# Side-chain swaps in a minibinder against PyrR

The target was the bacterial bifunctional protein PyrR.

Target sequence: MLLPDAEQLLAGLIERLRPVITTDTVIVGIHTGGVWLARRIHDALHLSMPIGMLDISFYRDDYSKIGLHPQVRPSELPFSIEDRKILLVDDVLFTGRTVRAAVNELFDYGRPACIHLAVLVDRGGRELPISPQYTGAELSLPGNSMLELKQNENDRLSLELHLSNIKNDA

Starting minibinder: SEELQKARNAYIRAQTANLIPYGLRLLDNIKDKETAEEFRQILLSHQDDLAKAPPEDKEAIHELAKLVKRTINAIIKAEQ

Here is the predicted structure of the unmutated complex.
């Protein structure tokens, strides 16, 4: 299966966001891929408010894959979320558990007017009733695969599909 | 597992502790010095409460995390 070009998906997503983002909208990225995307969206739309960042690694209910000693990354909201329109950004929407954790985190800070979700890829496999308002692409992927957004040293984005945990090692 | 829960508690404690100095820096943006001092005392109280919370007390750590975040939001609103 050929994966789409992440940079092309991001460009399309930005153009879909351009008419709906207003001066009252603040952008919050979910570490780490969501923060990369949030910065790109922020810069492309010339928004004056800095982005917010959330680290929700241990707030997920499936955090075992990150080990016992994860790096604590900055979670910073440099603006009040009260009564604001929030664009929450993540890279890959799978089960919905990351998004649920991020929404819970935001409500610890205050009560937003609304939260809209933008993801680069919706890969299906939902375990919660969560839908994005904006997607770059919808992909149908095997349930035992992991789709990863990567950023190289030149800030270029790419998608990788990992199926290796299912190899026949006979 | 118990080991994973201990790591989760330690992570949340560390994340919450990092919010205290962030909140203290935000106070520089508040013009009313009395208001800034009131928030400073609240943040220092949160820091003390966090230091006293037992490492295994998941509920206390989560409630303190919420309180610190709400204080941060209140500080930002007072800046306006």
């Amino acid at each position: 299966m050929l994966l789409p070009d992440a940079e092309q998906l991001l460009a399309g997503l930005i153009e879909r966001l351009r008419p709906v983002i207003t001066t009252d909208t603040v952008i919050v990225g979910i570490h780490t891929g969501g923060v990369w995307l949030a910065r790109r969206i922020h810069d492309a739309l010339h928004l004056s408010m800095p982005i917010g960042m959330l680290d929700i690694s241990f707030y997920r209910d499936d955090y075992s894959k990150i080990g016992l000693h994860p790096q604590v990354r900055p979670s910073e909201l440099p603006f009040s979320i009260e009564d604001r329109k929030i664009l929450l950004v993540d890279d890959v929407l799978f089960t919905g558990r990351t998004v649920r954790a991020a929404v819970n985190e935001l409500f610890d800070y205050g009560r937003p007017a609304c939260i809209h979700l933008a993801v680069l890829v919706d890969r299906g496999g939902r375990e919660l009733p969560i839908s994005p308002q904006y997607t770059g692409a919808e992909l149908s992927l095997p349930g035992n695969s992991m789709l990863e957004l990567k950023q190289n040293e030149n800030d270029r984005l790419s998608l990788e599909l990992h199926l290796s945990n299912i190899k026949n090692d006979a | 597992s118990e080991e994973l829960q201990k790591a989760r508690n330690a992570y949340i404690r560390a994340q919450t502790a990092n919010l205290i100095p962030y909140g203290l820096r935000l106070l520089d943006n508040i013009k009313d010095k009395e208001t800034a001092e009131e928030f400073r005392q609240i943040l220092l109280s949160h820091q003390d409460d966090l230091a006293k919370a037992p490492p295994e007390d998941k509920e206390a750590i989560h409630e303190l995390a919420k309180l610190v975040k709400r204080t941060i939001n209140a500080i930002i609103k007072a800046e306006q």

Every structure and binding effect described here was predicted by computation, and nothing was measured.

## The contacts of helices 1 and 3

We begin with L4F+I76N, for which computed binding went far down from the start. On binder helix 1, L4 had rested against target Y63, and on helix 3, I76 had covered target F79 and S80. The variant could not be placed with confidence. A polar amide may suit that patch poorly, but either swap could have been responsible.

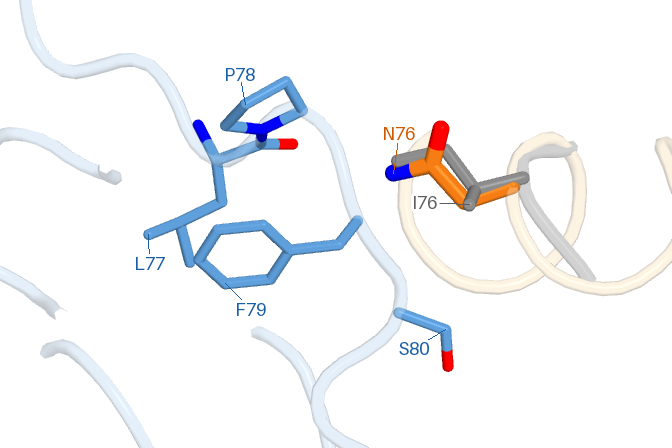
I76N laid onto the earlier pose, with the old side chain gray, the new one orange, and target L77, P78, F79 and S80 blue. These views use one predicted model apiece and draw its polar contacts as dashes; only those that persist from model to model count as bonds in the text.

Q15A+K69Y was computed to be strongly unfavorable. Binder Q15 had hydrogen-bonded to target Y59, S75 and the D55 backbone, while binder K69 had formed salt bridges with target E105 and D108. No reliable pose emerged. Alanine has no side-chain amide and tyrosine no positive charge, so both swaps plausibly gave up polar contacts.

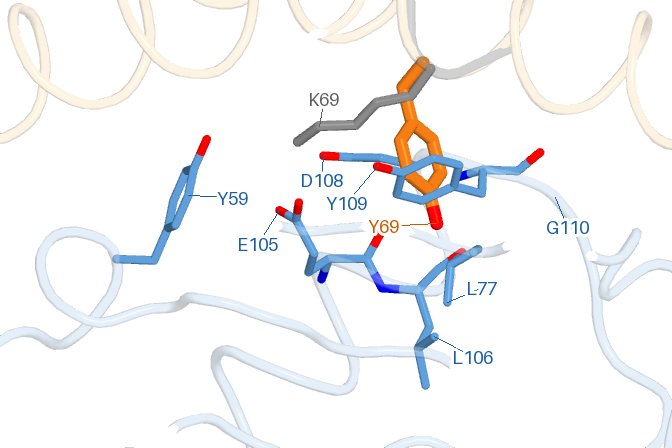
K69Y overlaid on the earlier pose, near target E105, D108 and Y109.

With K66H alone, computed binding went down. This helix 3 lysine had only grazed target D108, and the variant's placement was uncertain. Perhaps a positive charge helped near that acid, but so light a contact explained little.

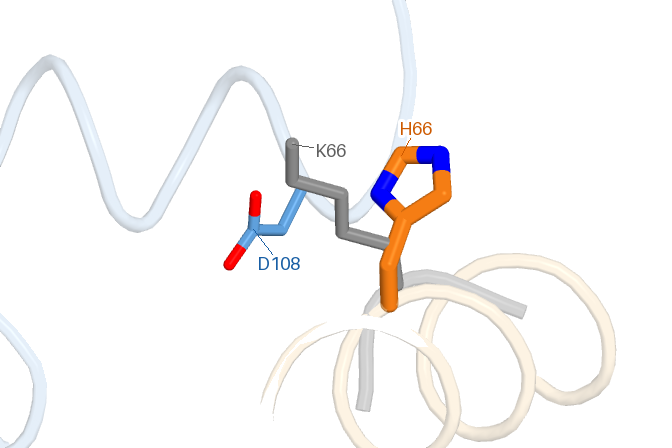
K66H beside target D108.

R8M+K77Y brought computed binding down sharply. Binder R8 had hydrogen-bonded to the target's F58 backbone and lain against its F58 and Y63, while binder K77 had touched target E82. Each swap removed a positive charge, though without a dependable pose or separate variants, the cause stayed open.

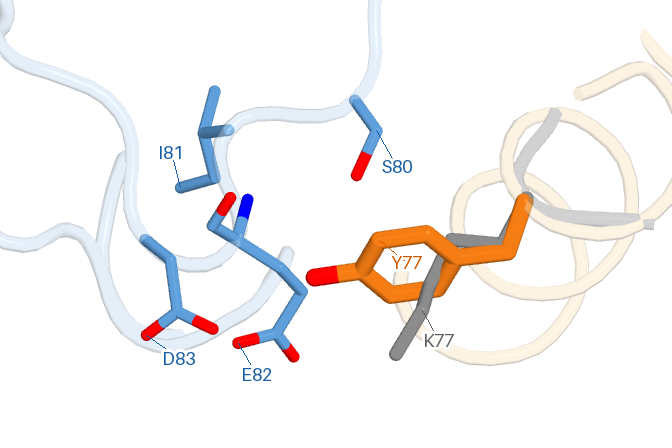
K77Y set onto the earlier pose, with target S80, I81, E82 and D83.

A7M+Y22E was computed to be unfavorable, leaving the start as the running best. On binder helix 1, A7 had brushed target F58 and L68, and Y22 had hydrogen-bonded to the target's L77 backbone. A glutamate might be repelled by nearby target E76, but there was no trustworthy pose to check that against.

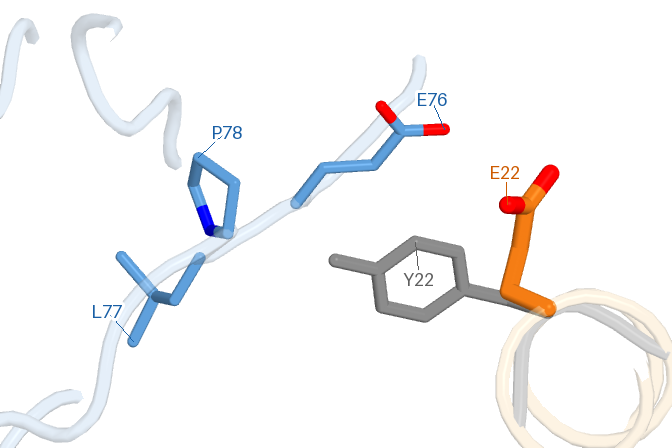
Y22E superimposed on the earlier pose, alongside target E76, L77 and P78.

## The target loop from P74 to S80

Next came I12V+I76V, and computed binding went far up, making this the running best. Each swap trimmed away a single carbon. Binder V76 kept the packing against target F79 and S80 and added P78, whereas binder V12 lost the isoleucine's contact with target Y59 and found no steady replacement.

The changes reached beyond those positions. Binder Y11 gained a hydrogen bond to the target's S57 backbone, binder R25 gained a salt bridge with target E76, and binder R8 left target Y63. Smaller side chains may have let the helices settle differently, although neither swap could be credited alone.

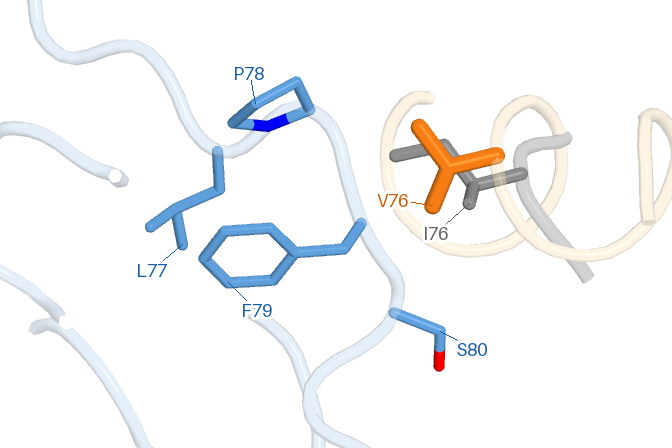
I76V with target L77, P78, F79 and S80.

Adding N18Y to that design was computed to be favorable, and it was carried forward. The asparagine on helix 1 had scarcely reached target V72. Tyrosine lay against target P74 and E76 and hydrogen-bonded to E76. Here we had an isolated swap with a natural reading: the longer side chain probably spanned a gap, offering a ring for packing along with a polar hydroxyl.

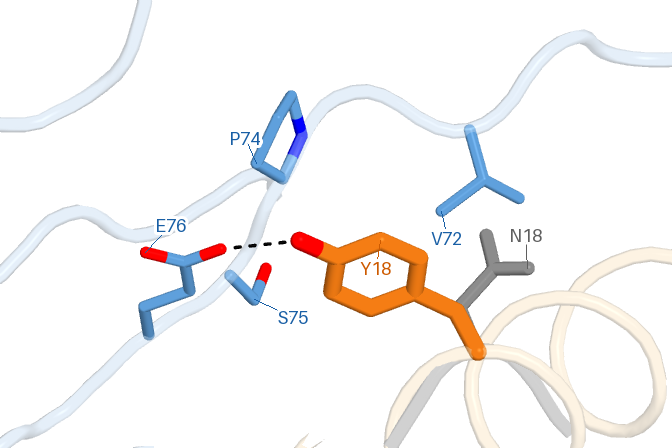
N18Y with target V72, P74, S75 and E76.

## Around the target helix bearing Y109

For E3D+R70H, computed binding went down steeply from the new running best. Binder E3 had made only glancing contact with target L68, as had binder R70 with target F107, D108 and Y109. The variant had no convincing pose, and those faint contacts did not account for so large a loss.

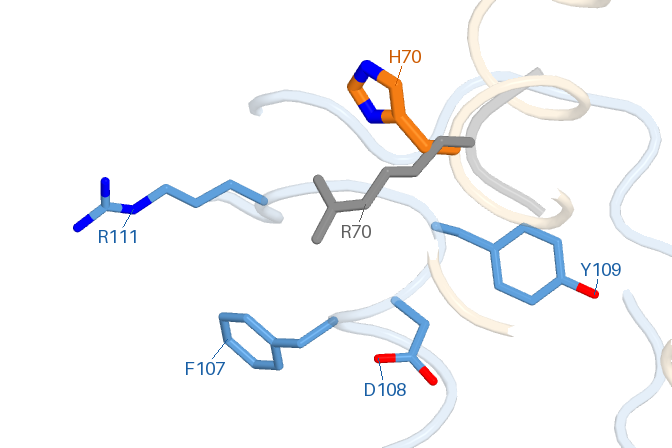
R70H near target F107, D108, Y109 and R111.

I72T+N73Q sent computed binding up, and both helix 3 swaps joined the running best. Binder N73 had hydrogen-bonded to target S80, E82 and the Y109 backbone. Glutamine bonded instead to the backbone of target F79 and I81, while still leaning on Y109. Binder T72 kept little of the isoleucine's packing against that tyrosine.

Elsewhere, binder Q15 regained its hydrogen bond to target S75, and binder K66 settled against target D108. Glutamine's extra reach may have suited the loop backbone, but the pair was never separated.

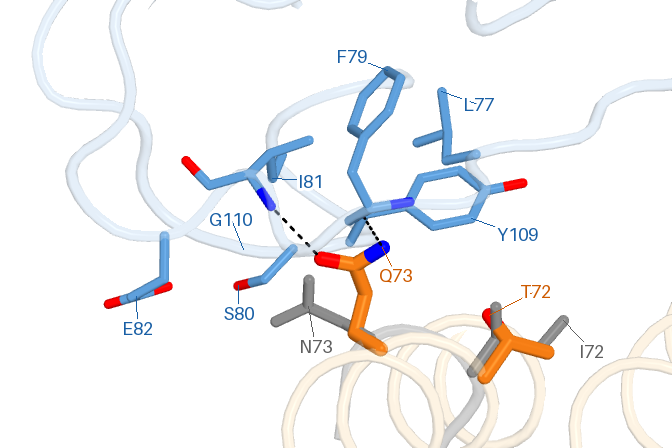
I72T+N73Q among target F79, S80, I81, E82 and Y109.

K69R was computed to be unfavorable. The binder's lysine had formed salt bridges with both E105 and D108 on the target helix. Arginine kept the E105 bridge and the packing against target Y109, but lost D108. Since the charge was unchanged, the likely difference was shape, with lysine's compact tip fitting better between the acids.

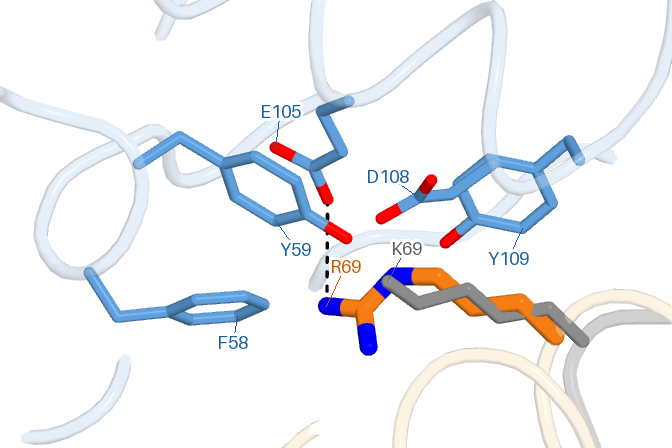
K69R with target E105, D108 and Y109.

## The loops around F58 and E76

With Y22F+V76W, computed binding went down a long way. Binder Y22 by then rested on target E76, and phenylalanine extended that contact to L77 and P78. Binder W76 retained the packing against target P78, F79 and S80 and added a hydrogen bond to the L77 backbone. However, binder R25 lost its salt bridge with target E76. Tryptophan's bulk or the missing hydroxyl may have disturbed the fit. Either way, added contacts did not guarantee better predicted binding.

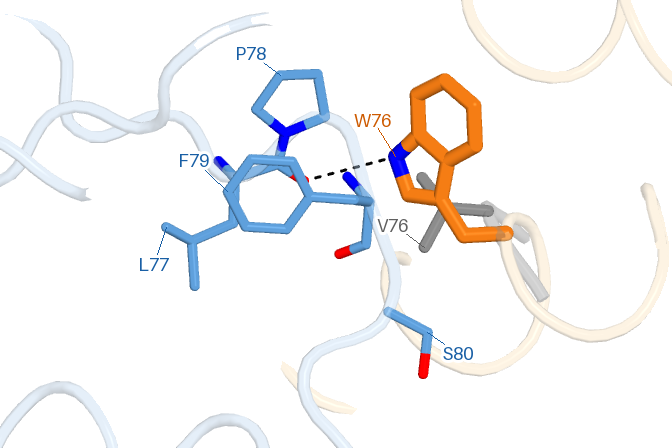
V76W beside target L77, P78, F79 and S80.

The single swap Y18H was computed to be highly unfavorable. The binder's tyrosine had lain along target P74 and E76 and hydrogen-bonded to the latter, and with histidine no reliable pose remained. Taken with the earlier asparagine, this suggested that the position needed tyrosine's reach and surface, which a smaller ring could not supply.

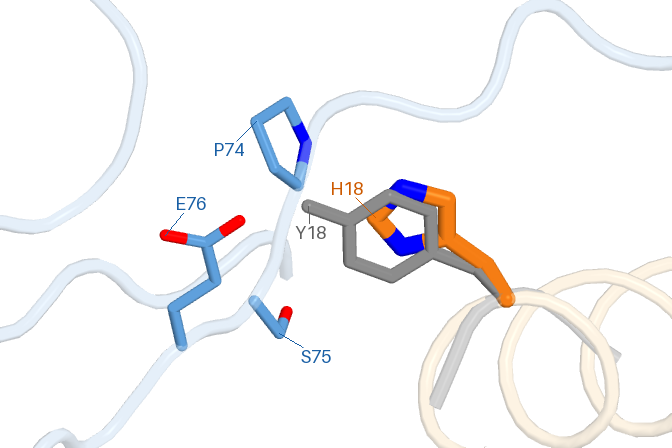
Y18H laid onto the earlier pose, with target P74, S75 and E76.

R8L+Y11T drove computed binding far down. Both original binder residues had pressed against target F58, and Y11 had also touched target P70 and hydrogen-bonded to the side chain and backbone of D55. The variant's placement was uncertain. Threonine was probably too short to do the tyrosine's job, though losing the arginine may also have mattered.

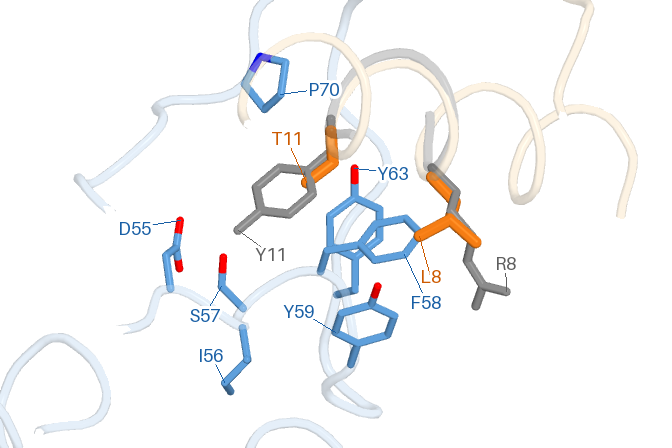
R8L+Y11T overlaid on the earlier pose, near target D55, F58, Y63 and P70.

## The P78 patch and its neighbors

Y22I+R70H was computed to be very unfavorable and gave no dependable pose. Binder Y22 had contacted target E76, while binder R70 had only skimmed target D108 and Y109. Every variant replacing either residue fared worse, but always with a second swap present, so their separate roles remained unclear.

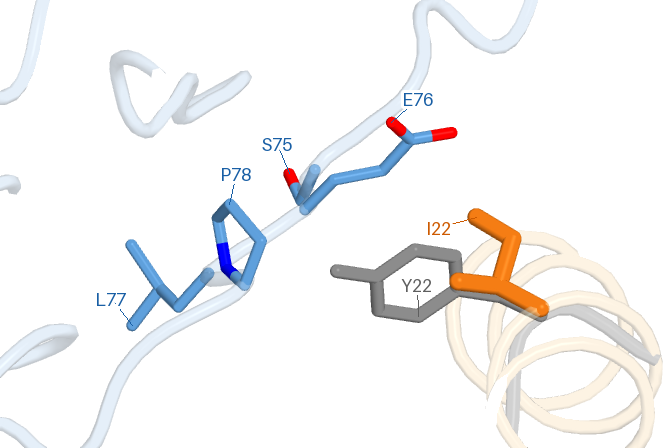
Y22I set onto the earlier pose, beside target S75, E76, L77 and P78.

Under A7F+V76M, computed binding went down heavily. Binder A7 had sat just within reach of target F58 and Y63, and binder V76 had nestled against target P78, F79 and S80. Both replacements were larger, so crowding was a reasonable guess, but the variant could not be positioned well enough to tell.

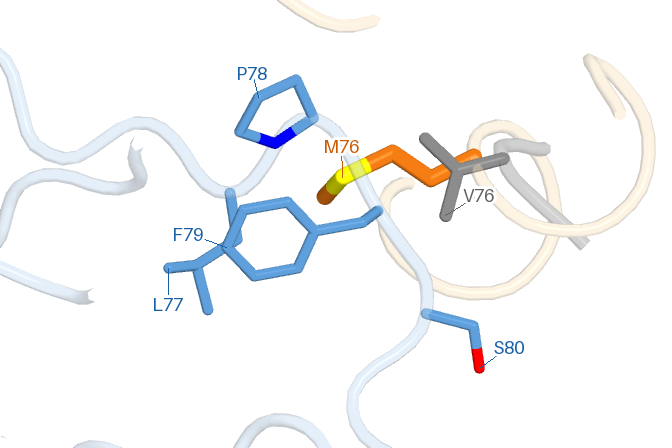
V76M superimposed on the earlier pose, with target L77, P78, F79 and S80.

K69R+V76I was computed to be unfavorable by a wide margin. Binder R69 again bridged to target E105 without D108, this time also hydrogen-bonding to Y109. Binder I76 touched the same target residues as valine had.

Over on helix 1, binder R8 and Y11 both lost their packing against target F58. In exchange, binder Y11 leaned on target D55, binder V12 met target F58, and binder Y22 bonded to the target's L77 backbone. Small changes on helix 3 had apparently shifted how the whole binder sat.

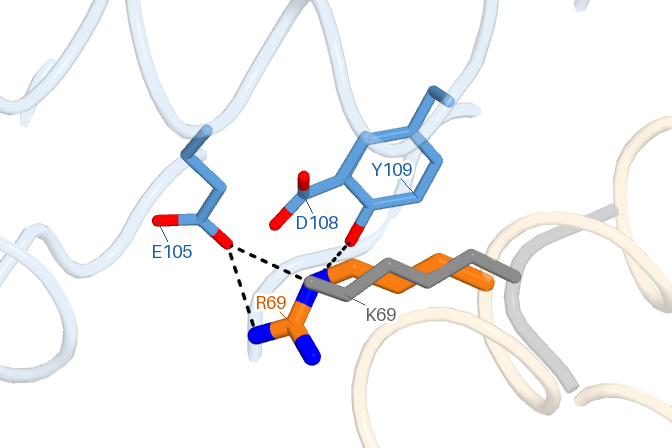
K69R near target E105, D108 and Y109.

## The interface as a whole

The overall best design carried I12V+N18Y+I72T+N73Q+I76V. Its computed binding was far above that of the start, and its interface was predicted with confidence.

Final sequence: SEELQKARNAYVRAQTAYLIPYGLRLLDNIKDKETAEEFRQILLSHQDDLAKAPPEDKEAIHELAKLVKRTTQAIVKAEQ

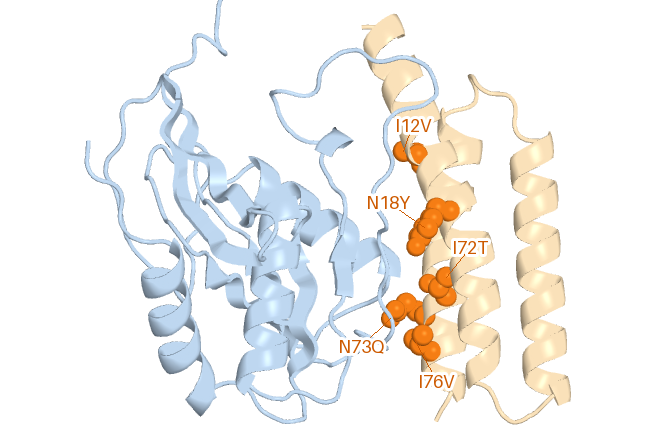
The whole final complex, with the target pale blue, the binder pale orange, and side chains that differ from the start as orange spheres.

So what did this target want from a binder? On helix 1, the predictions favored tyrosines that could both pack and hydrogen-bond. The clearest case was binder Y18 against target P74 and E76, with less direct support for binder Y11 against target D55, F58 and P70. Around them, the favored design kept R8 on target F58, a polar Q15 bonded to target D55 and S75, and an aromatic Y22 and positive R25 at target E76.

On helix 3, the predictions favored lysine at position 69, bridging target E105 and D108. They also favored a glutamine at 73 that reached the target's loop backbone and a small, nonpolar valine at 76 against target P78, F79 and S80, though these arrived together with T72 and V12, respectively.

The swaps to avoid, on the firmest predicted evidence, were histidine at binder position 18 or 66 and arginine at 69. Paired swaps also argued, more tentatively, against anything larger than valine at 76, and against stripping helix 1 of its tyrosines and hydrogen-bonding side chains.